Researcher: The target is a TIGR00725 family protein.

Its sequence is: MENIQKIRQMKYKIAVSGAAQMNHCCQGIEELAKEVGREIARQKCVIITGATTGVPYFSALGAKETGGFSVGFSPATSENAHLKTYKLPIDAFDIMIYTGADYVGRNITMTKSADAVIIVCGRMGTFHEFATAFEIQKPIGVLERSGGTADKIRSLVEGPTRGAKRLIVYDKNPAELIKKIIKLIEKEKKNNRN

The starting minibinder is: VSEEVRQKKLAELMSLVRSFVADFAEYRRSGEPDPDLEGMTVEEEIELLASLVENFFLSLIRRGLAGGVTEEDVEELIRIMRRDLERAAREAAQ

A model of the two together, with the target as the first chain:
């Protein structure tokens, strides 16, 4: 009953992509990831993650702690494979989608399913999700100074020439970043309905 | 588009290539597993990273963000990247 009312009030699906292994990330990255998830929940949005460790896990946990709704996209075919073959967590998710598409295929499905993607630190897997979102023109939020891939993005996409529309917002503060990305989602959905 | 603008953008893209190679070298030296790469050989990791960066650079060209950088320029950048990734992998294996 109460979960049905939460689903009816949920605004957007916001994916969080980031480092599964956080050694190269900024200090305090665990708490920053949790605060990203907390703000997604405060804003009545659904958090989506690849159901992995590190940044995705802590952001899902932060959303759950705040009463939010969490969806995991597993690379595995089943819960048993998720737990035993991939050795991935289950405790931060209301729904788990077992894609059976391994890591790369899961990333594409997750990214296409989201209204926006948040980038937090990361290495190659995070870059793959960023590049996918960029190519399909999905709204992207970048947590500045989080380390890794996140800190490369601004210089990659900014330049002296005019180009195609860029759907990217930046902030070093998790709550402000989520507020910015929601405004961008709303702008894009309004433009597409017209 | 002026040759000066093109050369500046090429330098920026090469700096990115060097950054990814450095991150890869550090990752290989650490010996710590990355769940996102589980089950991949080193050769598969190199090819995946190089292909992702190549596709991204080509996307910049398609989006008008490449400042006159050509597909031929991208081919050369990625050739250098693969060479440097292979070297980094060999050095980390010592």
């Amino acid at each position: 009953m109460e979960n049905i009312q939460k689903i009816r009030q949920m605004k957007y699906k916001i994916a969080v992509s980031g480092a599964a292994q956080m050694n190269h990330c900024c200090q305090g990255i665990e708490e920053l990831a949790k605060e990203v998830g907390r703000e997604i929940a405060r804003q009545k949005c659904v958090i989506i993650t690849g159901a992995t460790t590190g940044v995705p896990y802590f952001s899902a946990l932060g959303a759950k702690e705040t009463g939010g709704f969490s969806v995991g996209f597993s690379p595995a075919t089943s819960e048993n494979a998720h737990l035993k073959t991939y050795k991935l967590p289950i405790d931060a998710f209301d729904i788990m989608i077992y894609t059976g598409a391994d890591y790369v295929g899961r990333n594409i499905t997750m990214t296409k399913s989201a209204d926006a993607v948040i980038i937090v630190c990361g290495r190659m897997g995070t870059f793959h999700e960023f590049a996918t979102a960029f190519e399909i023109q999905k709204p992207i939020g970048v947590l500045e100074r989080s380390g890794g891939t996140a800190d490369k993005i601004r210089s990659l996409v900014e330049g002296p020439t005019r180009g195609a529309k860029r759907l990217i917002v930046y902030d070093k503060n998790p709550a402000e970043l989520i507020k910015k990305i929601i405004k961008l989602i709303e702008k894009e959905k309004k433009n597409n309905r017209n | 588009v002026s040759e000066e603008v093109r050369q500046k953008k090429l330098a920026e893209l090469m700096s990115l290539v060097r950054s990814f190679v450095a991150d890869f070298a550090e990752y290989r030296r650490s010996g710590e597993p990355d769940p996102d790469l589980e089950g991949m050989t080193v050769e598969e990791e190199i090819e995946l990273l190089a292909s992702l960066v190549e596709n991204f650079f080509l996307s910049l060209i398609r989006r008008g963000l490449a400042g006159g950088v050509t597909e031929e320029d991208v081919e050369e950048l990625i050739r250098i990247m693969r060479r440097d990734l292979e070297r980094a992998a060999r050095e980390a294996a010592q």

Modeller: Every structure and every statement about binding here comes from calculation, not experiment.

Researcher: The first round is P35E. The binder's loop residue Pro35 rests against target Ala20 and hydrogen-bonds through its backbone to target Tyr103. What happens?

Modeller: The edit is predicted to be neutral, so the start remains the working design. Glu35 hydrogen-bonds to target Thr52 and lies against Thr52 and Tyr103. Elsewhere, binder Phe20 and Glu32 lose contacts with target Lys152 and Gln21, which may offset the gain.

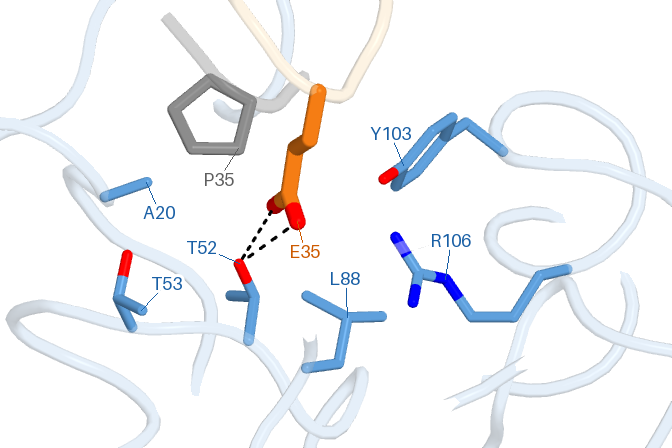
P35E near target Ala20, Thr52 and Tyr103, with the old side chain gray, the new one orange and target residues blue. These views use one predicted model apiece and draw its polar contacts as dashes; the text goes by what most predictions agree on, which may be fewer bonds.

Researcher: What about G64S? This loop glycine only brushes target Thr161, Arg162 and Gly163.

Modeller: The calculation has no preference, and Gly64 stays. Serine finds no lasting partner, while a few contacts elsewhere disappear, including binder Ser59's hydrogen bond to target Glu135.

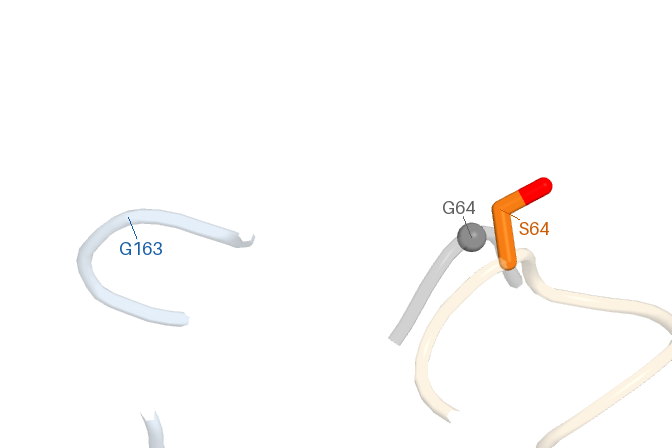
G64S beside target Gly163.

Researcher: L52T and S59E come together in the binder's second helix. Leu52 sits against target Phe127 and His128, and Ser59 has that bond to Glu135.

Modeller: The calculation favors the pair, and both enter the working design. Thr52 keeps those neighbors and adds target Met124, while binder Phe56 gains target Val157. Glu59 lies along target Phe134 and Glu135, despite the latter's like charge, and binder Arg62 loses its salt bridge to Glu135. Better packing may outweigh poorer electrostatics, but neither edit can be credited alone.

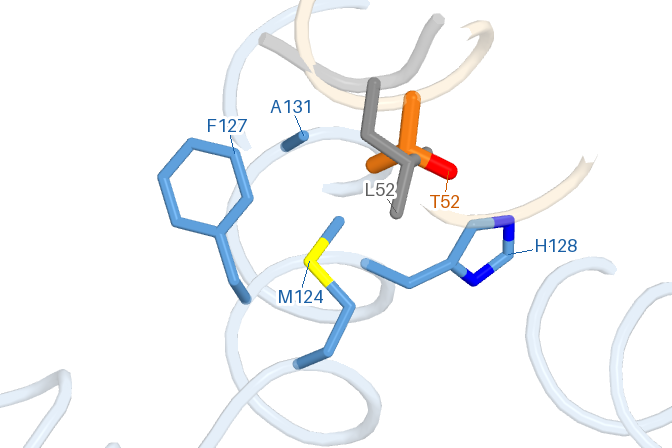
L52T among target Met124, Phe127, His128 and Ala131.

Researcher: And V5I, in the first helix, where valine grazes target Pro160?

Modeller: It is predicted to be neutral and is not kept. Isoleucine makes no persistent contact, so the position probably lies too far out for an extra carbon to matter.

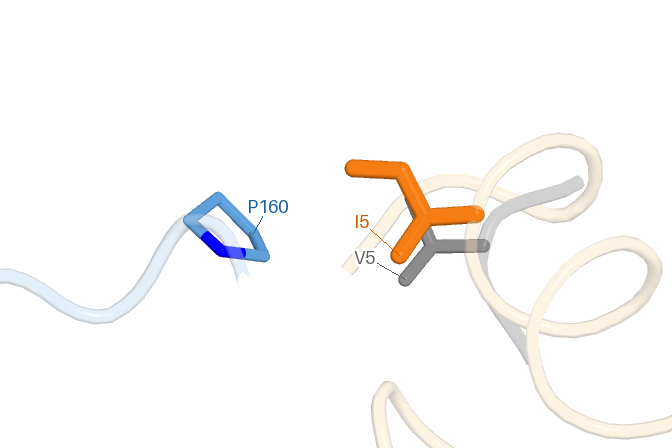
V5I near target Pro160.

Researcher: M40Y changes a loop methionine with no stable target contact. How does it fare?

Modeller: It is neither favored nor disfavored, so Met40 remains. Tyrosine just reaches target Tyr103 and Val104. Binder Asp36 settles against Tyr103 as binder Pro35 loses its hold, which suggests a loop trading contacts without net gain.

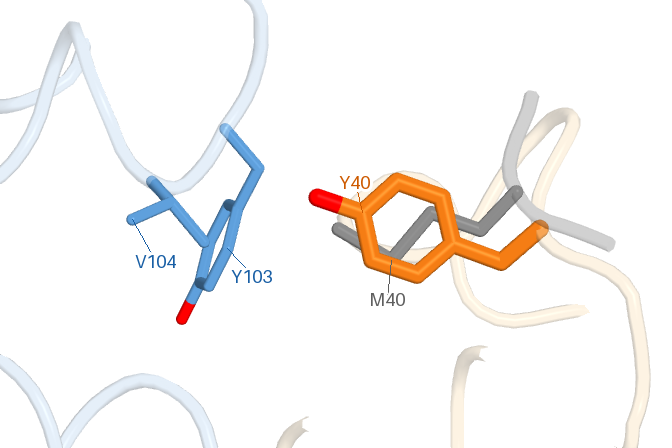
M40Y beside target Tyr103 and Val104.

Researcher: Next is K9I. In the working design, this first-helix lysine hydrogen-bonds to the target backbone at Ser155, Leu156 and Glu158.

Modeller: The prediction is neutral, and Lys9 is retained. An isoleucine side chain cannot make those bonds and only skims target Thr161. Binder Glu38 gains contact with target Tyr103, which might compensate, or the bonds may be dispensable in this design.

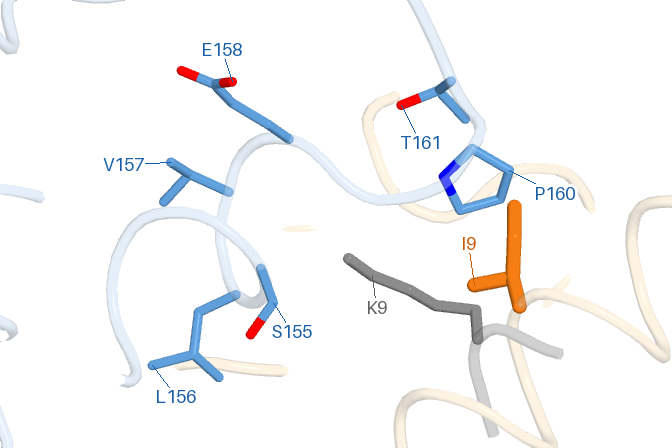
K9I with target Ser155, Leu156, Glu158 and Thr161.

Researcher: What does F20D do? Phe20, also in the first helix, leans on target Met124 and Phe127.

Modeller: It makes no clear difference to the calculation, and Phe20 stays. Aspartate forms a salt bridge with target Lys152, plausibly repaying the lost hydrophobic contact. Both nonpolar and charged partners are within this position's reach.

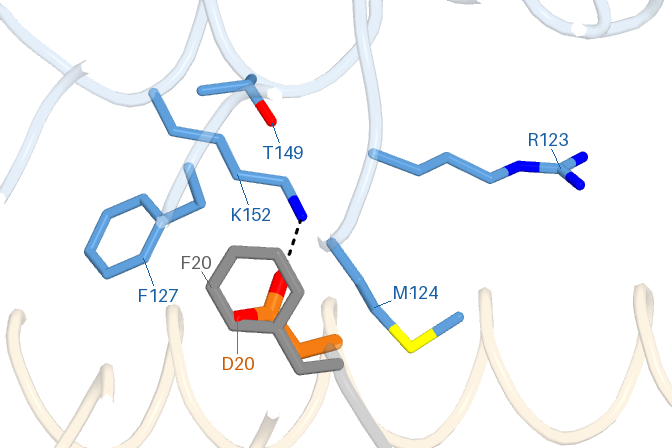
F20D among target Met124, Phe127 and Lys152.

Researcher: L60V alters a second-helix leucine that presses against target Phe134.

Modeller: That edit is predicted to be deleterious and is dropped. Valine scarcely reaches target Phe134 and Leu156, and binder Ser19 loses its hydrogen bond to target Lys152. Leucine's extra length seems necessary to meet the aromatic ring, and valine is generally less suited to helices.

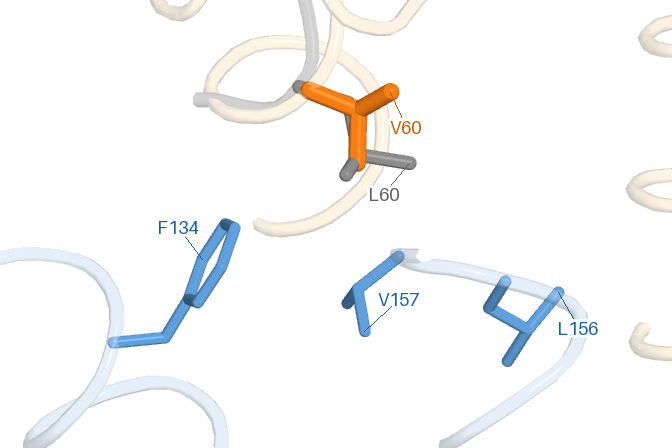
L60V facing target Phe134, Leu156 and Val157.

Researcher: How about D36L? This loop aspartate has only glancing contact with target Gly18, Ala20, Thr52, Tyr103 and Gly125.

Modeller: It is predicted to be beneficial, so Leu36 joins the working design. Leucine packs against target Tyr103, and a nonpolar side chain probably suits that ring better than a carboxylate. Binder Asp23 also switches its salt bridge from target Lys152 to Arg123, so the effect may not be purely local.

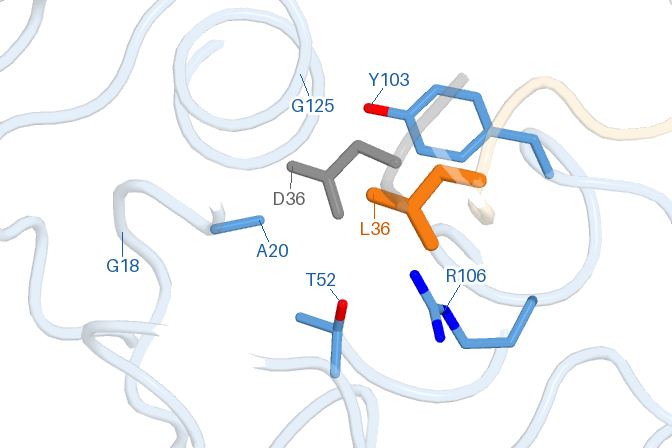
D36L near target Ala20, Thr52, Tyr103 and Gly125.

Researcher: E59L replaces the glutamate lying against target Phe134 and close to the negative charge of Glu135. What follows?

Modeller: The calculation is indifferent, leaving Glu59 in place. Leucine covers the same residues without the repulsion. Binder Arg63 gains a bond to the backbone of target Glu135 but stops packing against Phe134, and binder Phe56 loses target Val157. These changes may cancel.

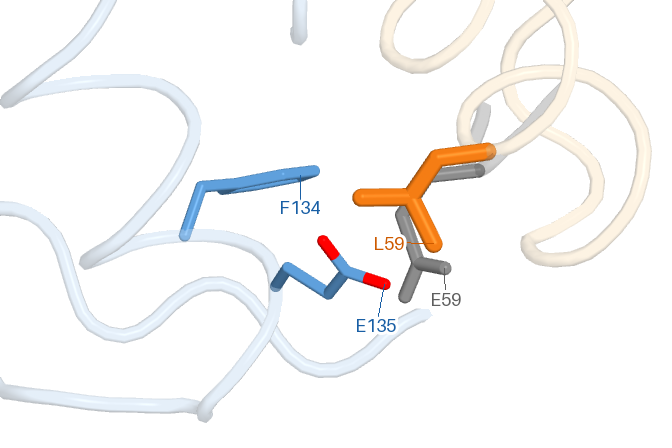
E59L against target Phe134 and Glu135.

Researcher: Then F20M, where the binder's phenylalanine still contacts target Met124 and Phe127?

Modeller: This is favored by the calculation and carried forward. Methionine keeps both partners, while binder Asp23 and Tyr27 gain contact with target Met124, and binder Glu12 with target Ser155. Salt bridges to target Arg123 are lost. A flexible nonpolar chain may let the helix settle closer while preserving the packing that aspartate gives up.

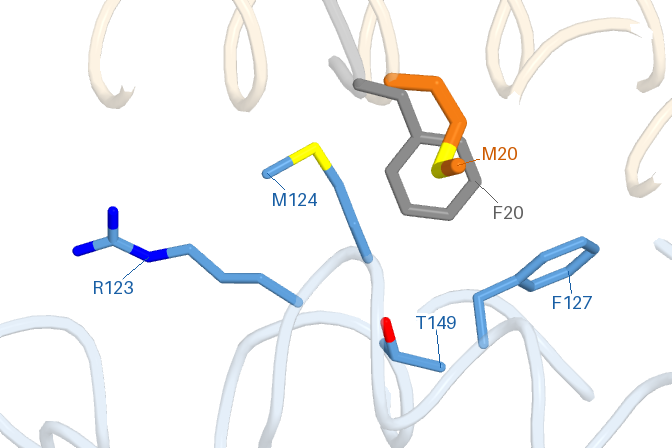
F20M among target Arg123, Met124 and Phe127.

Researcher: L16K and F56I share a round. Binder Leu16 touches target Phe127 and Leu156, and binder Phe56 nestles among target Phe127, Phe130, Phe134, Leu156 and Val157.

Modeller: Together they are strongly disfavored, and neither is kept. Lys16 turns to target Ser155 and hydrogen-bonds there. Ile56 keeps most neighbors, exchanging target Val157 for Ala131, and binder Lys9 loses its bonds to the target backbone. A charge beside this hydrophobic patch or a smaller side chain within it could be responsible, but the round cannot separate them.

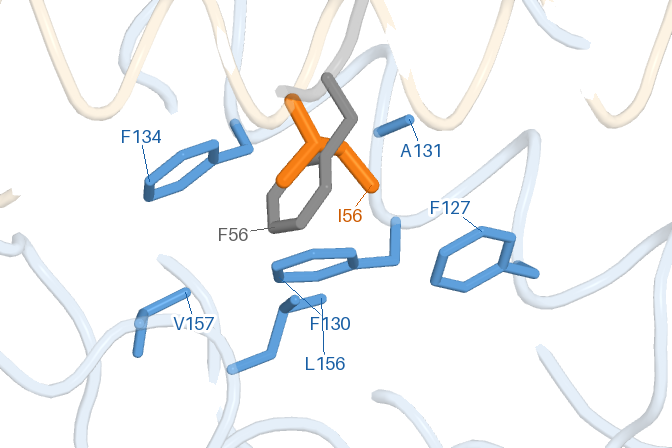
F56I surrounded by target Phe127, Phe130, Ala131, Phe134, Leu156 and Val157.

Researcher: What of R62Y? Arg62, in the second helix, now has no lasting target partner.

Modeller: It is predicted to be neutral, and the working design is unchanged. Tyrosine finds no partner either, which probably explains the result.

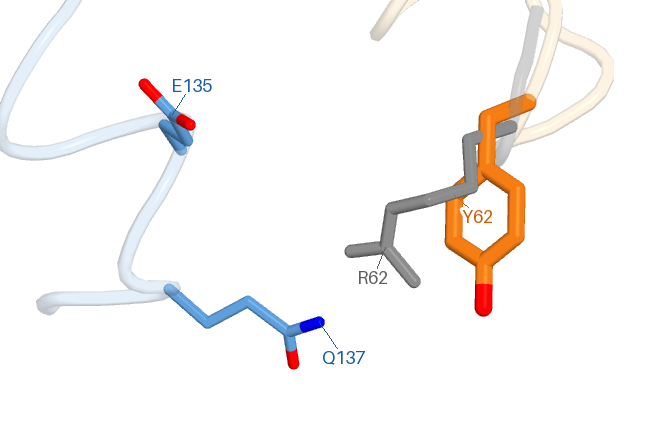
R62Y near target Glu135 and Gln137.

Researcher: And K9H? The lysine currently hydrogen-bonds to the backbone of target Ser155 and Leu156.

Modeller: The calculation strongly disfavors it, so Lys9 stays. Histidine merely brushes target Thr161 and Arg162. Binder Glu12 loses target Ser155, and binder Met20 and Asp23 lose target Met124. Isoleucine also removes the lysine's bonds yet is neutral in an earlier working design, so their loss may not be the whole reason. A wider shift of the first helix could contribute.

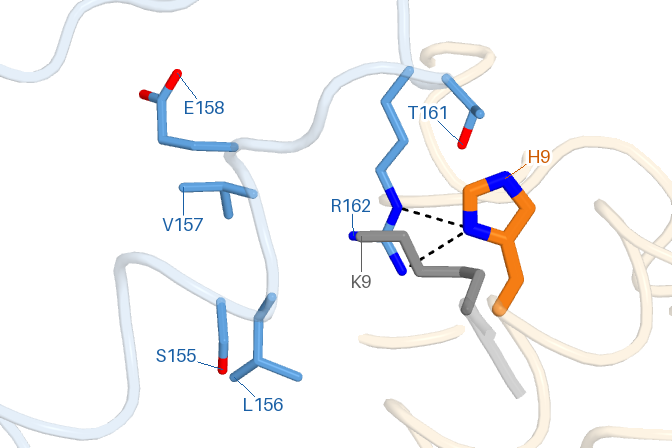
K9H with target Ser155, Leu156, Thr161 and Arg162.

Researcher: E12I changes the first-helix glutamate resting on target Ser155.

Modeller: The predicted effect is neutral, and Glu12 remains. Isoleucine touches target Leu156 as well as Ser155, but extra nonpolar contact here apparently adds little.

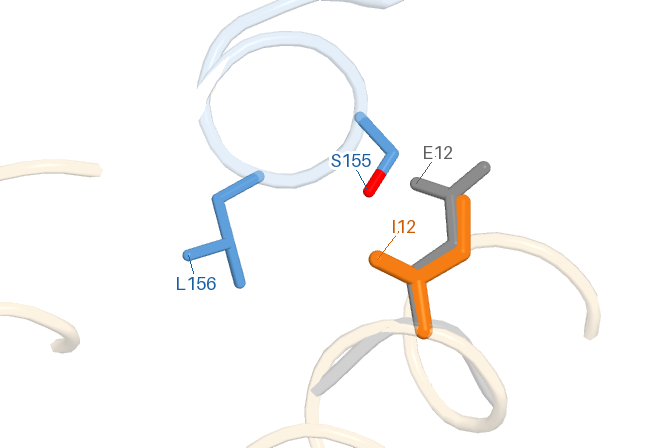
E12I beside target Ser155 and Leu156.

Researcher: What about L16A, at the leucine contacting target Phe127 and Leu156?

Modeller: It is predicted to be deleterious and is set aside. Alanine keeps Leu156 but no longer reaches Phe127, and binder Met20 and Asp23 come away from target Met124. Leucine's bulk probably helps seat the helix on the hydrophobic patch.

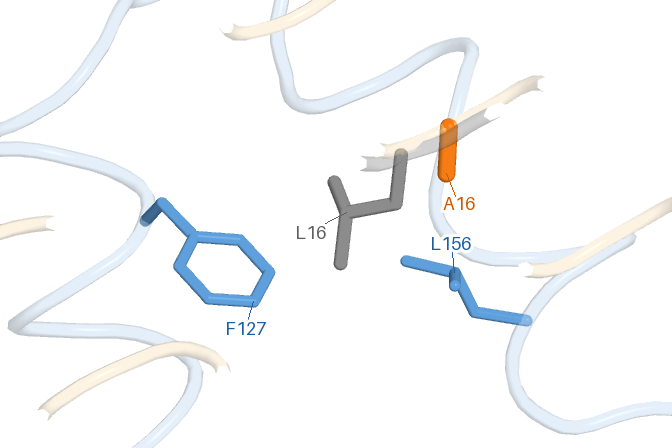
L16A facing target Phe127 and Leu156.

Researcher: Which design ranks highest overall?

Modeller: The one carrying F20M, D36L, L52T and S59E. The calculation strongly favors it over the start, and its interface is predicted with confidence.

Its sequence is: VSEEVRQKKLAELMSLVRSMVADFAEYRRSGEPDPLLEGMTVEEEIELLASTVENFFLELIRRGLAGGVTEEDVEELIRIMRRDLERAAREAAQ

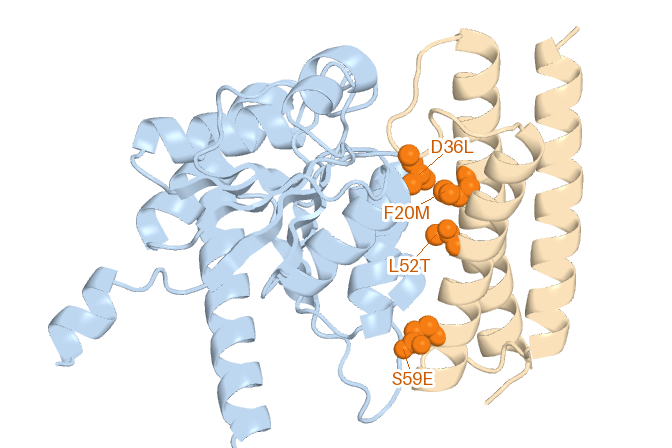
The whole final complex, with the target pale blue, the binder pale orange and side chains that differ from the start as orange spheres.

Researcher: So what does this target want from a binder?

Modeller: The predictions favor nonpolar coverage of target Met124, Phe127, Phe130, Phe134, Leu156 and Val157. Binder Leu16, Met20, Phe56 and Leu60 supply much of it. Leucine is preferred to shorter side chains at 16 and 60, and flexible methionine to phenylalanine or aspartate at 20.

In the binder's loop, leucine is favored over aspartate at 36, where the final model places it against target Met124, Gly125 and His128. Binder Thr52 and Glu59 are favored as a pair, though leucine serves about as well at 59. Binder Lys9 reaches the target backbone, while the edits at binder positions 5, 12, 35, 40, 62 and 64 make little difference.

The predictions argue against histidine at 9, against shortening Leu16 or Leu60, and against combining lysine at 16 with isoleucine at 56.